# Replacements in a nanobody against a type VI secretion protein

The starting design is a 113-residue nanobody that sits against helices and loops of a type VI secretion protein, or possibly one domain of it, from the Erythrobacter/Porphyrobacter group. The structures and all effects on binding come from computation and are plausible estimates, not measurements.

Target: MPADALTRTMIDAAGLDHPAIFGKLPGHGDFISRGLSGDLRSVIDHWLSDWLAAARADRAETFESDYEVAAPWLFEGANVTAVLLPSMDAVGRRFPLLVLTAPDRMTQSVYDAMVEALLEGTSADDLRGALAALAASAPQSGRKPRWFLPDGAEQLLPMPDSVGSWPSVEGCFV

Starting nanobody: QVQLQESGGGLVQPGGSLRLSCAASGTDFDINRWGWYRQAPGKERELVASILNFIIIKYAESVEGRFTISRDNVKNTLYLQMNSLKPEDTAMYYCRDKDTKSWGQGTQVTVSS

Predicted starting complex, target first:
């Protein structure tokens, strides 16, 4: 099968009519995935696994404490709003939680919904519902898409766009 | 068996401070989600603060900026530092393990001149 056809299928399936979620939530005992094609899910899985591995290697003696205080990474792109949050599953295995939404959503609103889900142990489906209900806002014009931290936050974990496949994942939303 | 023991309550003047502790045993302290709740006379029990790790924290609007939730994973102890106390903070304060849905016995906080 031609790689171009599979790539186009991944891009189409990553459409922004519903929020997408990948990673771990405290309310689930294993990985969760919603709103992602199998191919895009696989790319995101490998990218986030590489991100976590890089964090462990970079912070070998302090990873546990650094992860416990890690700030979220925020992304305001032309085609997607994303938030990457350090998380864990129901048995405490560390893995981040990634949310992808329409570009007209504020990263703070997405982050607040994710925090509520982590603290209340809500399901992935209920989190998707909350994300789908967020109010749209006009995206800021003229900004280059990039990962950034909340104002005043300090981050001890690697920047996502310096690790793994984020450029490939971002390309699926152009 | 999950056991949650609160302490640190008492009588304090307005503007004063108290630090509540909740010693936990029989539970996965490091993994579980934790909260402090309170119940004033004639009112429903309300969430005061909730914590998953050292960063994922939420406070009730009425206490934000005055109260701080924290945890010590070595001592398996949850804390609530209460500063700038007001008479409306008077309540029985409860520790909760949100994953096991367990409650402590409560510790009374009374803010009065």
């Amino acid at each position: 099968m031609p790689a171009d056809a599979l790539t186009r299928t991944m891009i189409d399936a990553a459409g922004l009519d519903h929020p997408a979620i990948f990673g771990k939530l405290p309310g689930h005992g294993d990985f969760i995935s919603r709103g992602l094609s199998g191919d895009l899910r696989s790319v995101i899985d490998h990218w986030l696994s590489d991100w976590l591995a890089a964090a462990r290697a970079d912070r070998a003696e302090t990873f546990e404490s650094d992860y416990e205080v890690a700030a979220p990474w925020l992304f305001e792109g032309a085609n997607v709003t994303a938030v990457l949050l350090p998380s864990m599953d129901a048995v405490g295995r560390r893995f981040p939680l990634l949310v992808l939404t329409a570009p007209d959503r504020m990263t703070q609103s997405v982050y607040d919904a994710m925090v509520e889900a982590l603290l209340e142990g809500t399901s992935a489906d209920d989190l998707r519902g909350a994300l789908a209900a967020l109010a749209a806002s006009a995206p800021q014009s003229g900004r280059k898409p990039r990962w950034f931290l909340p104002d005043g936050a300090e981050q001890l974990l690697p920047m996502p766009d310096s690790v793994g496949s984020w450029p490939s994942v971002e390309g699926c939303f152009v | 068996q999950v056991q949650l023991q609160e302490s640190g309550g008492g009588l304090v003047q307005p503007g004063g401070s108290l630090r509540l502790s909740c010693a936990a045993s029989g539970t996965d302290f490091d993994i579980n989600r934790w909260g402090w709740y309170r119940q004033a006379p004639g009112k429903e029990r309300e969430l005061v603060a909730s914590i998953l790790n050292f960063i994922i924290i939420k406070y009730a609007e009425s206490v934000e900026g005055r109260f701080t939730i924290s945890r010590d994973n070595v001592k398996n102890t949850l804390y609530l530092q209460m500063n700038s106390l007001k008479p409306e903070d008077t309540a029985m304060y409860y520790c909760r393990d949100k994953d096991t849905k367990s409650w402590g016995q409560g510790t009374q906080v009374t803010v009065s001149s």

Residues are numbered sequentially along each chain, without an antibody numbering scheme.

In CDR1, the nanobody's Ile31 rests on target Val91 and Gly92, and Arg33 hydrogen-bonds to the backbone of target Leu119 and Glu120. In CDR2, Ser50, Leu52 and Ile56 meet a hydrophobic patch around target Leu118 and Leu119, while Phe54 and Ile55 lie by target Glu68 and Val69. The nanobody's Lys58 and Lys98 (CDR3) form salt bridges with target Glu116 and Glu120, respectively.

Each variant is built on the best design so far and compared with it. The replaced residues always belong to the nanobody.

## Methionine in place of Ile31, isoleucine in place of Asn53

How does this pair fare? It ranks lower. Ile31 lies against target Val91 and Gly92, and Asn53 grazes Glu68, an unlikely partner for isoleucine. The variant has no reliable pose, so its contacts are unknown.

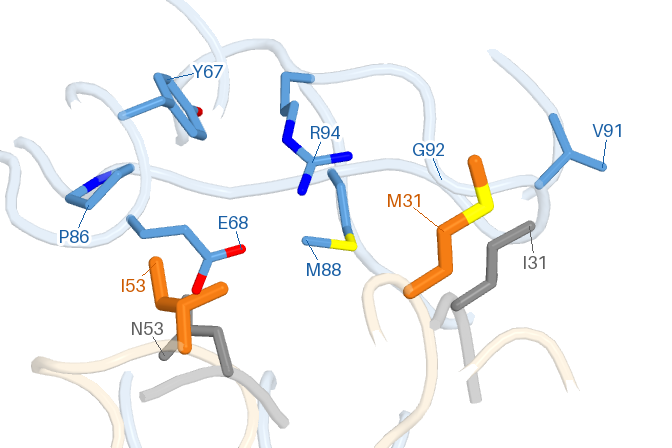
Met31 and Ile53 near target Glu68, Met88 and Val91, with old side chains gray, new ones orange and target residues blue. These views use one predicted model apiece and draw its polar contacts as dashes; the discussion ignores those that don't recur across predictions.

## Methionine in place of Arg33, glycine in place of Ser50

What do these replacements do? They are predicted to weaken binding greatly. Methionine cannot donate Arg33's hydrogen bonds, and glycine removes a side chain touching target Leu119. The variant cannot be placed with confidence, and either change could be responsible.

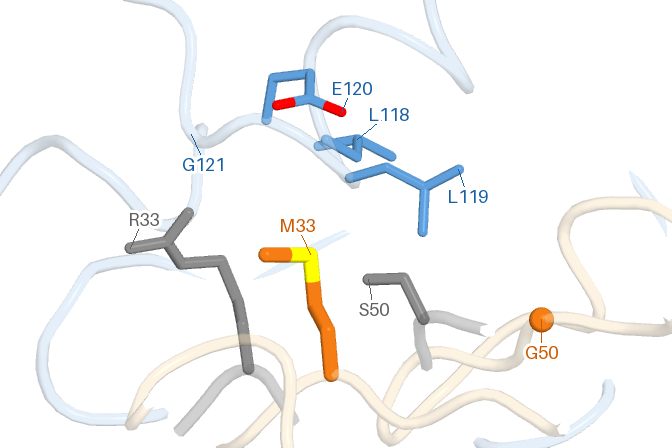
Met33 and Gly50 near target Leu118 through Gly121.

## Glutamate in place of Leu52, arginine in place of Ile55

Do charges suit these positions? Together they are expected to hurt. Leu52 and Ile55 make nonpolar contacts with target Leu118 and Val69. Burying a charge could be costly, but no dependable pose emerges to show this.

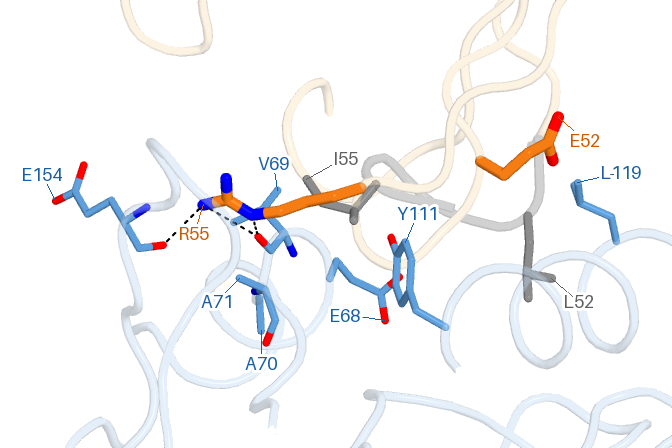
Glu52 and Arg55 with target Glu68, Val69 and Leu119.

## Tyrosine in place of Phe54, histidine in place of Lys98

What is the predicted effect here? It is negative. Phe54 leans on target Glu68 and Val69, while Lys98 bonds to Glu120 and the Leu119 backbone. Shorter and mostly uncharged, histidine probably cannot keep the salt bridge, though the variant's placement is uncertain.

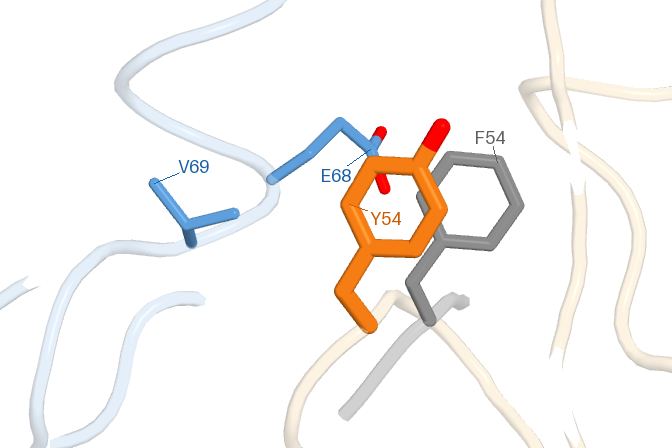
Tyr54 beside target Glu68 and Val69.

## Isoleucine in place of Arg33, alanine in place of Ser50

Do nonpolar side chains work here? The variant ranks lower. Both old residues touch target Leu119, and isoleucine cannot reproduce the arginine's hydrogen bonds. There is no trustworthy pose to confirm that as the cause.

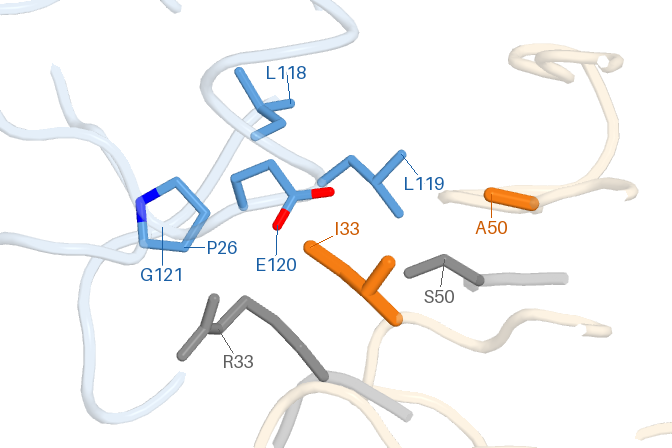
Ile33 and Ala50 near target Pro26, Leu119 and Glu120.

## Phenylalanine in place of Ile51, tyrosine in place of Lys58

How do these aromatic rings fare? They are predicted to be very harmful. Ile51 only brushes target Leu119, whereas Lys58 pairs with Glu116 through a charge that tyrosine lacks. The pose is unresolved, and neither replacement can be singled out.

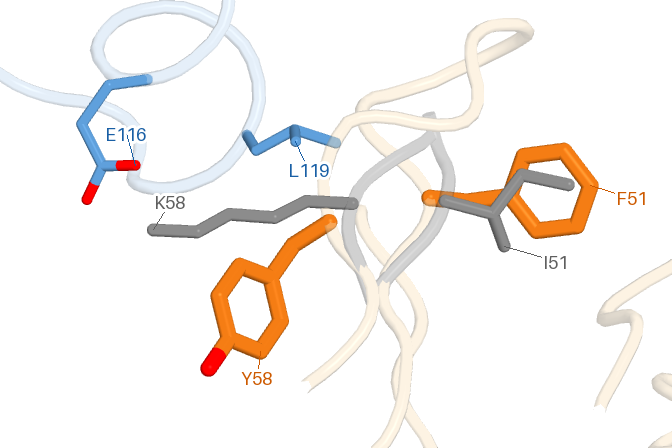
Phe51 and Tyr58, laid onto the earlier design's pose, with target Glu116 and Leu119.

## Histidine in place of Arg33

Can histidine stand in for arginine? This variant ranks far lower and has no convincing pose. Arginine's long, charged side chain reaches the backbone carbonyls of target Leu119 and Glu120 at a helix end, where a positive charge is generally welcome. Histidine probably lacks the reach and the charge.

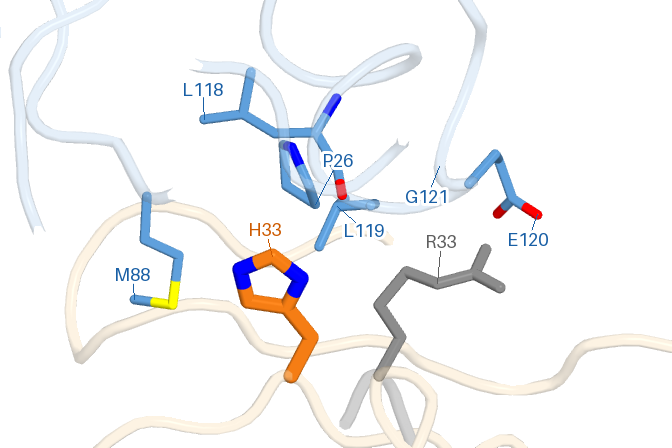
His33 near target Leu119, Glu120 and Gly121.

## Tyrosine in place of Leu52, arginine in place of Ile55

What comes of this combination? It is predicted to strengthen binding greatly and becomes the best design so far. Tyr52 keeps leucine's contact with target Leu118 and extends to Pro26 and Met88. Arg55 still lies against Val69 and adds a hydrogen bond to its backbone, which isoleucine's side chain cannot make. Elsewhere, the nanobody's Lys58 gains contact with target Leu119, and Ile56 loses Leu85. The credit belongs to the pair.

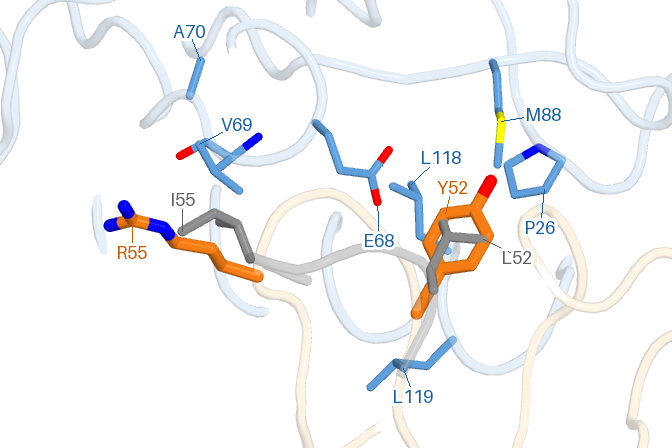
Tyr52 and Arg55 with target Pro26, Val69, Met88 and Leu118.

## Glutamine in place of Tyr52

Does glutamine suit this position? Its predicted effect is positive, and it is carried forward with Arg55 as the best design so far. Gln52 retains target Leu118 but gives up Pro26 and Met88. The ring's extra packing seems dispensable, though the contacts do not explain the gain.

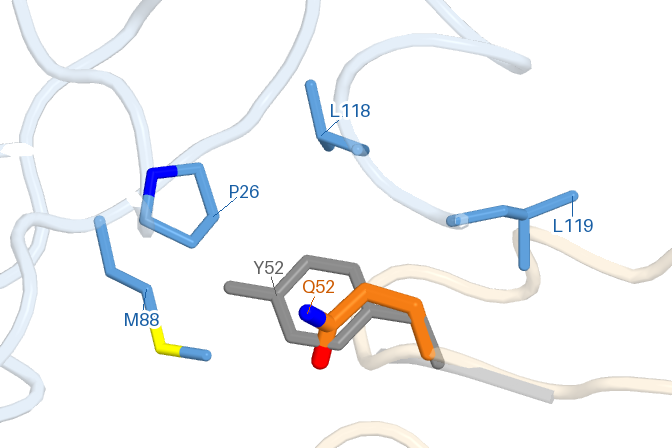
Gln52 with target Pro26, Met88 and Leu118.

## Leucine in place of Arg55

What does leucine do here? It is expected to hurt. In the best design so far, Arg55 rests on target Val69, now without the hydrogen bond, and leucine does likewise. The contacts offer no explanation, but a polar group may suit a site near the acidic target Glu68.

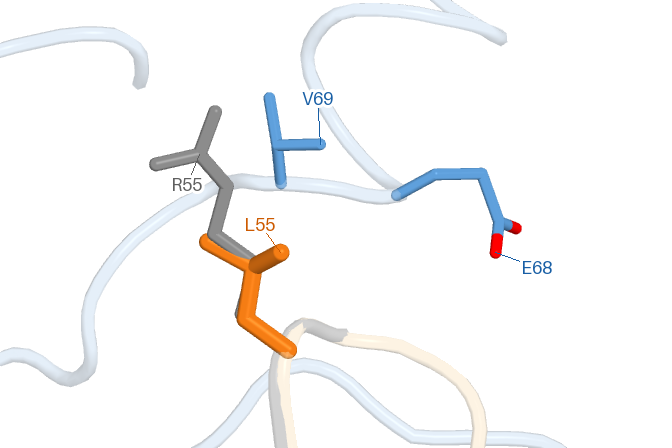
Leu55 beside target Glu68 and Val69.

## Glycine in place of Ser50

How does this replacement fare alone? It ranks far lower. Serine and glycine both just skim target Leu119, so the contacts do not account for the drop. Glycine's flexibility may unsettle the base of CDR2.

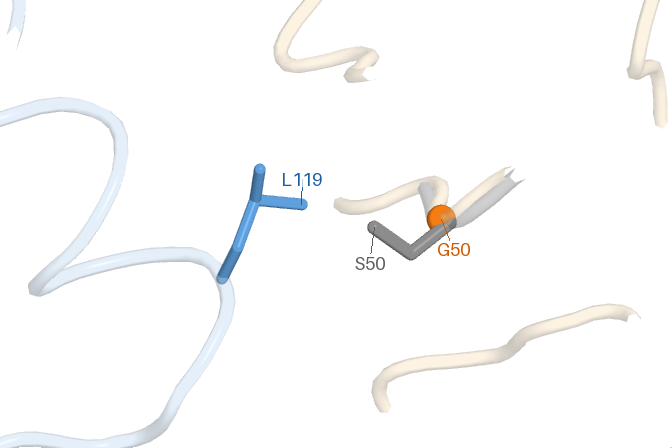
Gly50 near target Leu119.

## Glutamine in place of Arg33

Is a neutral hydrogen-bond donor enough? Glutamine is predicted to weaken binding sharply. Arg33 bonds to the backbone of target Leu119 and Glu120 and now also touches Gly121. The variant's position is uncertain, but the result again suggests that length and charge matter.

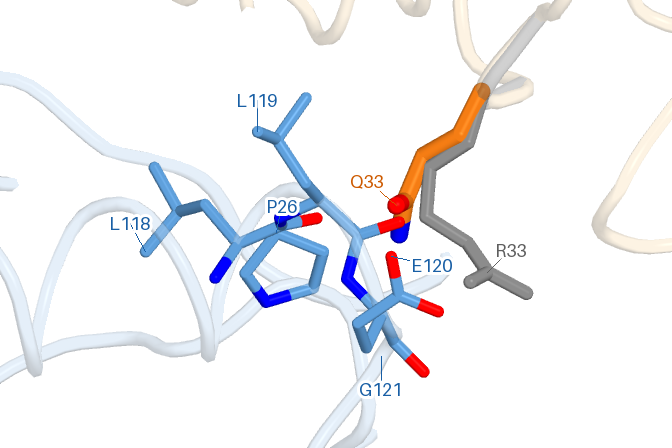
Gln33, laid onto the earlier design's pose, near target Leu119, Glu120 and Gly121.

## Asparagine in place of Arg55

What happens with a short, polar side chain? It is predicted to be harmless, ranking about the same, and Arg55 stays. Both residues rest on target Val69, so a positive charge appears unnecessary here.

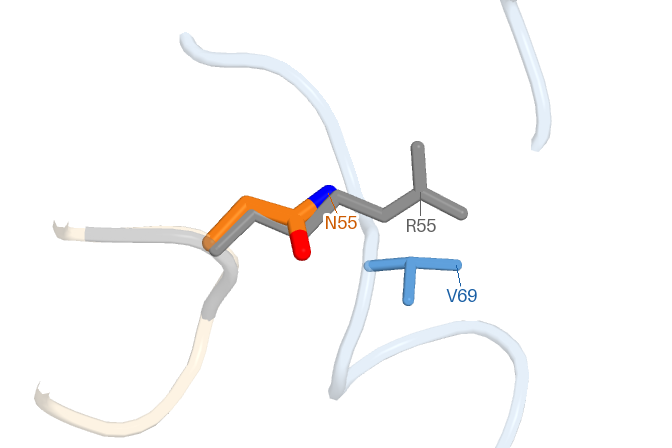
Asn55 beside target Val69.

## Alanine in place of Gln52

Does trimming this side chain matter? The ranking hardly moves, and Gln52 is kept. Alanine only grazes target Leu118 and Leu119, and the nanobody's Ile31 loses Val91. Glutamine's packing on Leu118 therefore seems to contribute little.

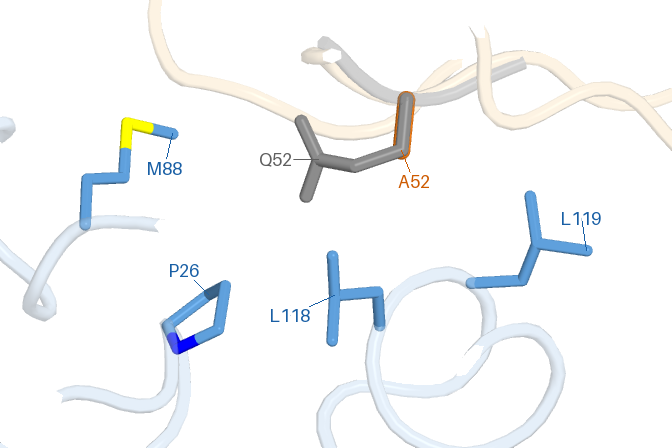
Ala52 near target Leu118 and Leu119.

## Tyrosine in place of Phe54

What does an added hydroxyl do? Its predicted effect is strongly negative. In the best design so far, Phe54 nestles among target Tyr67, Glu68, Pro86, Ser87, Met88 and Arg94, with a backbone-to-backbone hydrogen bond to Glu68. Tyr54 touches only Glu68 and Val69 and lacks that bond. The nanobody's Ile31 also loses Met88 and Val91, and Arg33 loses Gly121. The pocket may have no room for the hydroxyl, forcing the nanobody to shift.

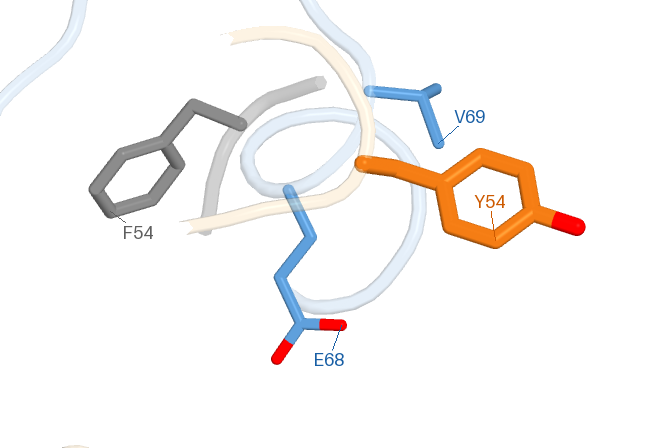
Tyr54 with target Glu68 and Val69, the old binder laid onto the new pose.

## Methionine in place of Arg55

Does a flexible, nonpolar chain serve here? The variant ranks lower. Like arginine, methionine lies against target Val69, so the contacts leave the difference unexplained. With leucine also lower and asparagine level, polarity seems to be preferred.

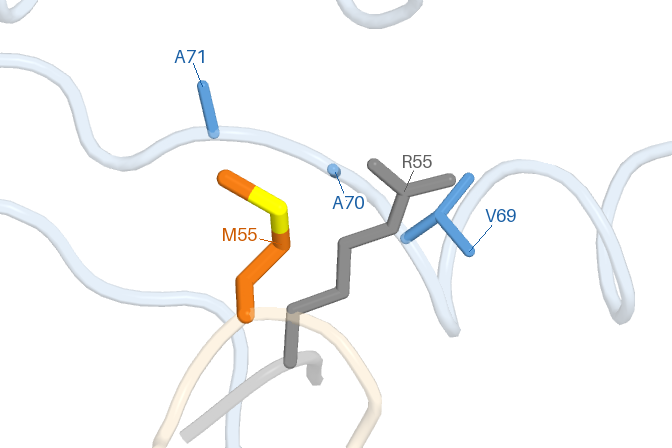
Met55 near target Val69, Ala70 and Ala71.

## Leucine in place of Arg33, arginine in place of Phe54

How do these changes fare together? They are expected to hurt badly. Leucine cannot make Arg33's hydrogen bonds, and arginine would bring a positive charge into Phe54's pocket beside target Arg94. With no credible pose, their separate effects are unknown.

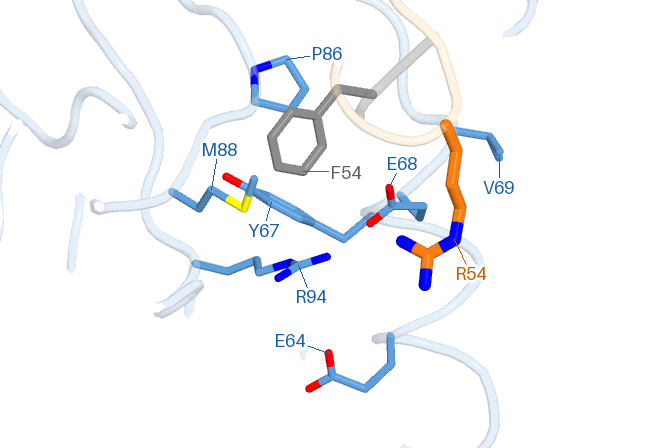
Arg54, laid onto the earlier design's pose, near target Tyr67, Glu68, Met88 and Arg94.

## The resulting design

The best design overall carries glutamine in place of Leu52 and arginine in place of Ile55. It ranks far higher than the start, and its predicted interface is moderately confident.

Final nanobody: QVQLQESGGGLVQPGGSLRLSCAASGTDFDINRWGWYRQAPGKERELVASIQNFRIIKYAESVEGRFTISRDNVKNTLYLQMNSLKPEDTAMYYCRDKDTKSWGQGTQVTVSS

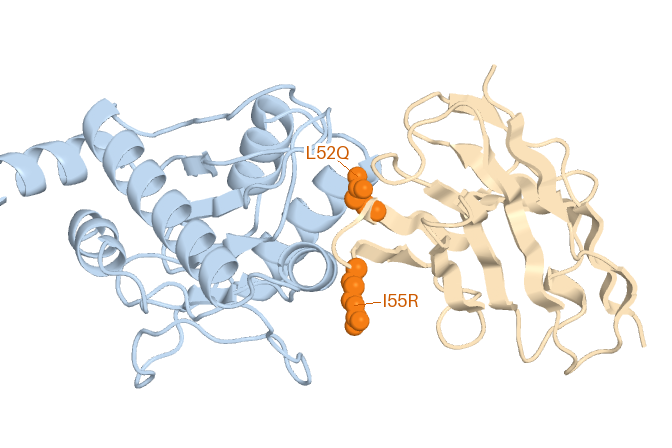
The whole final complex, with the target pale blue, the nanobody pale orange and the changed side chains as orange spheres.

## What this target wants from a binder

The predictions favor arginine at nanobody position 33, bonding to the backbone of target Leu119 and Glu120, and phenylalanine at 54, in the pocket between target Tyr67 and Met88. They also favor serine over glycine at 50, for reasons the contacts do not reveal.

In the modelled complex, the nanobody's Ile31 and Ile56 supply hydrophobic packing, Asn53 hydrogen-bonds to target Glu68, and Lys58 and Lys98 pair with Glu116 and Glu120. None was replaced alone, so the case for keeping them is less direct.

There is more freedom at 52, where glutamine and alanine rank alike, and at 55, where polar arginine and asparagine do. The predictions argue against leucine or methionine at 55, glycine at 50, even as small a change as tyrosine at 54, and giving up Arg33.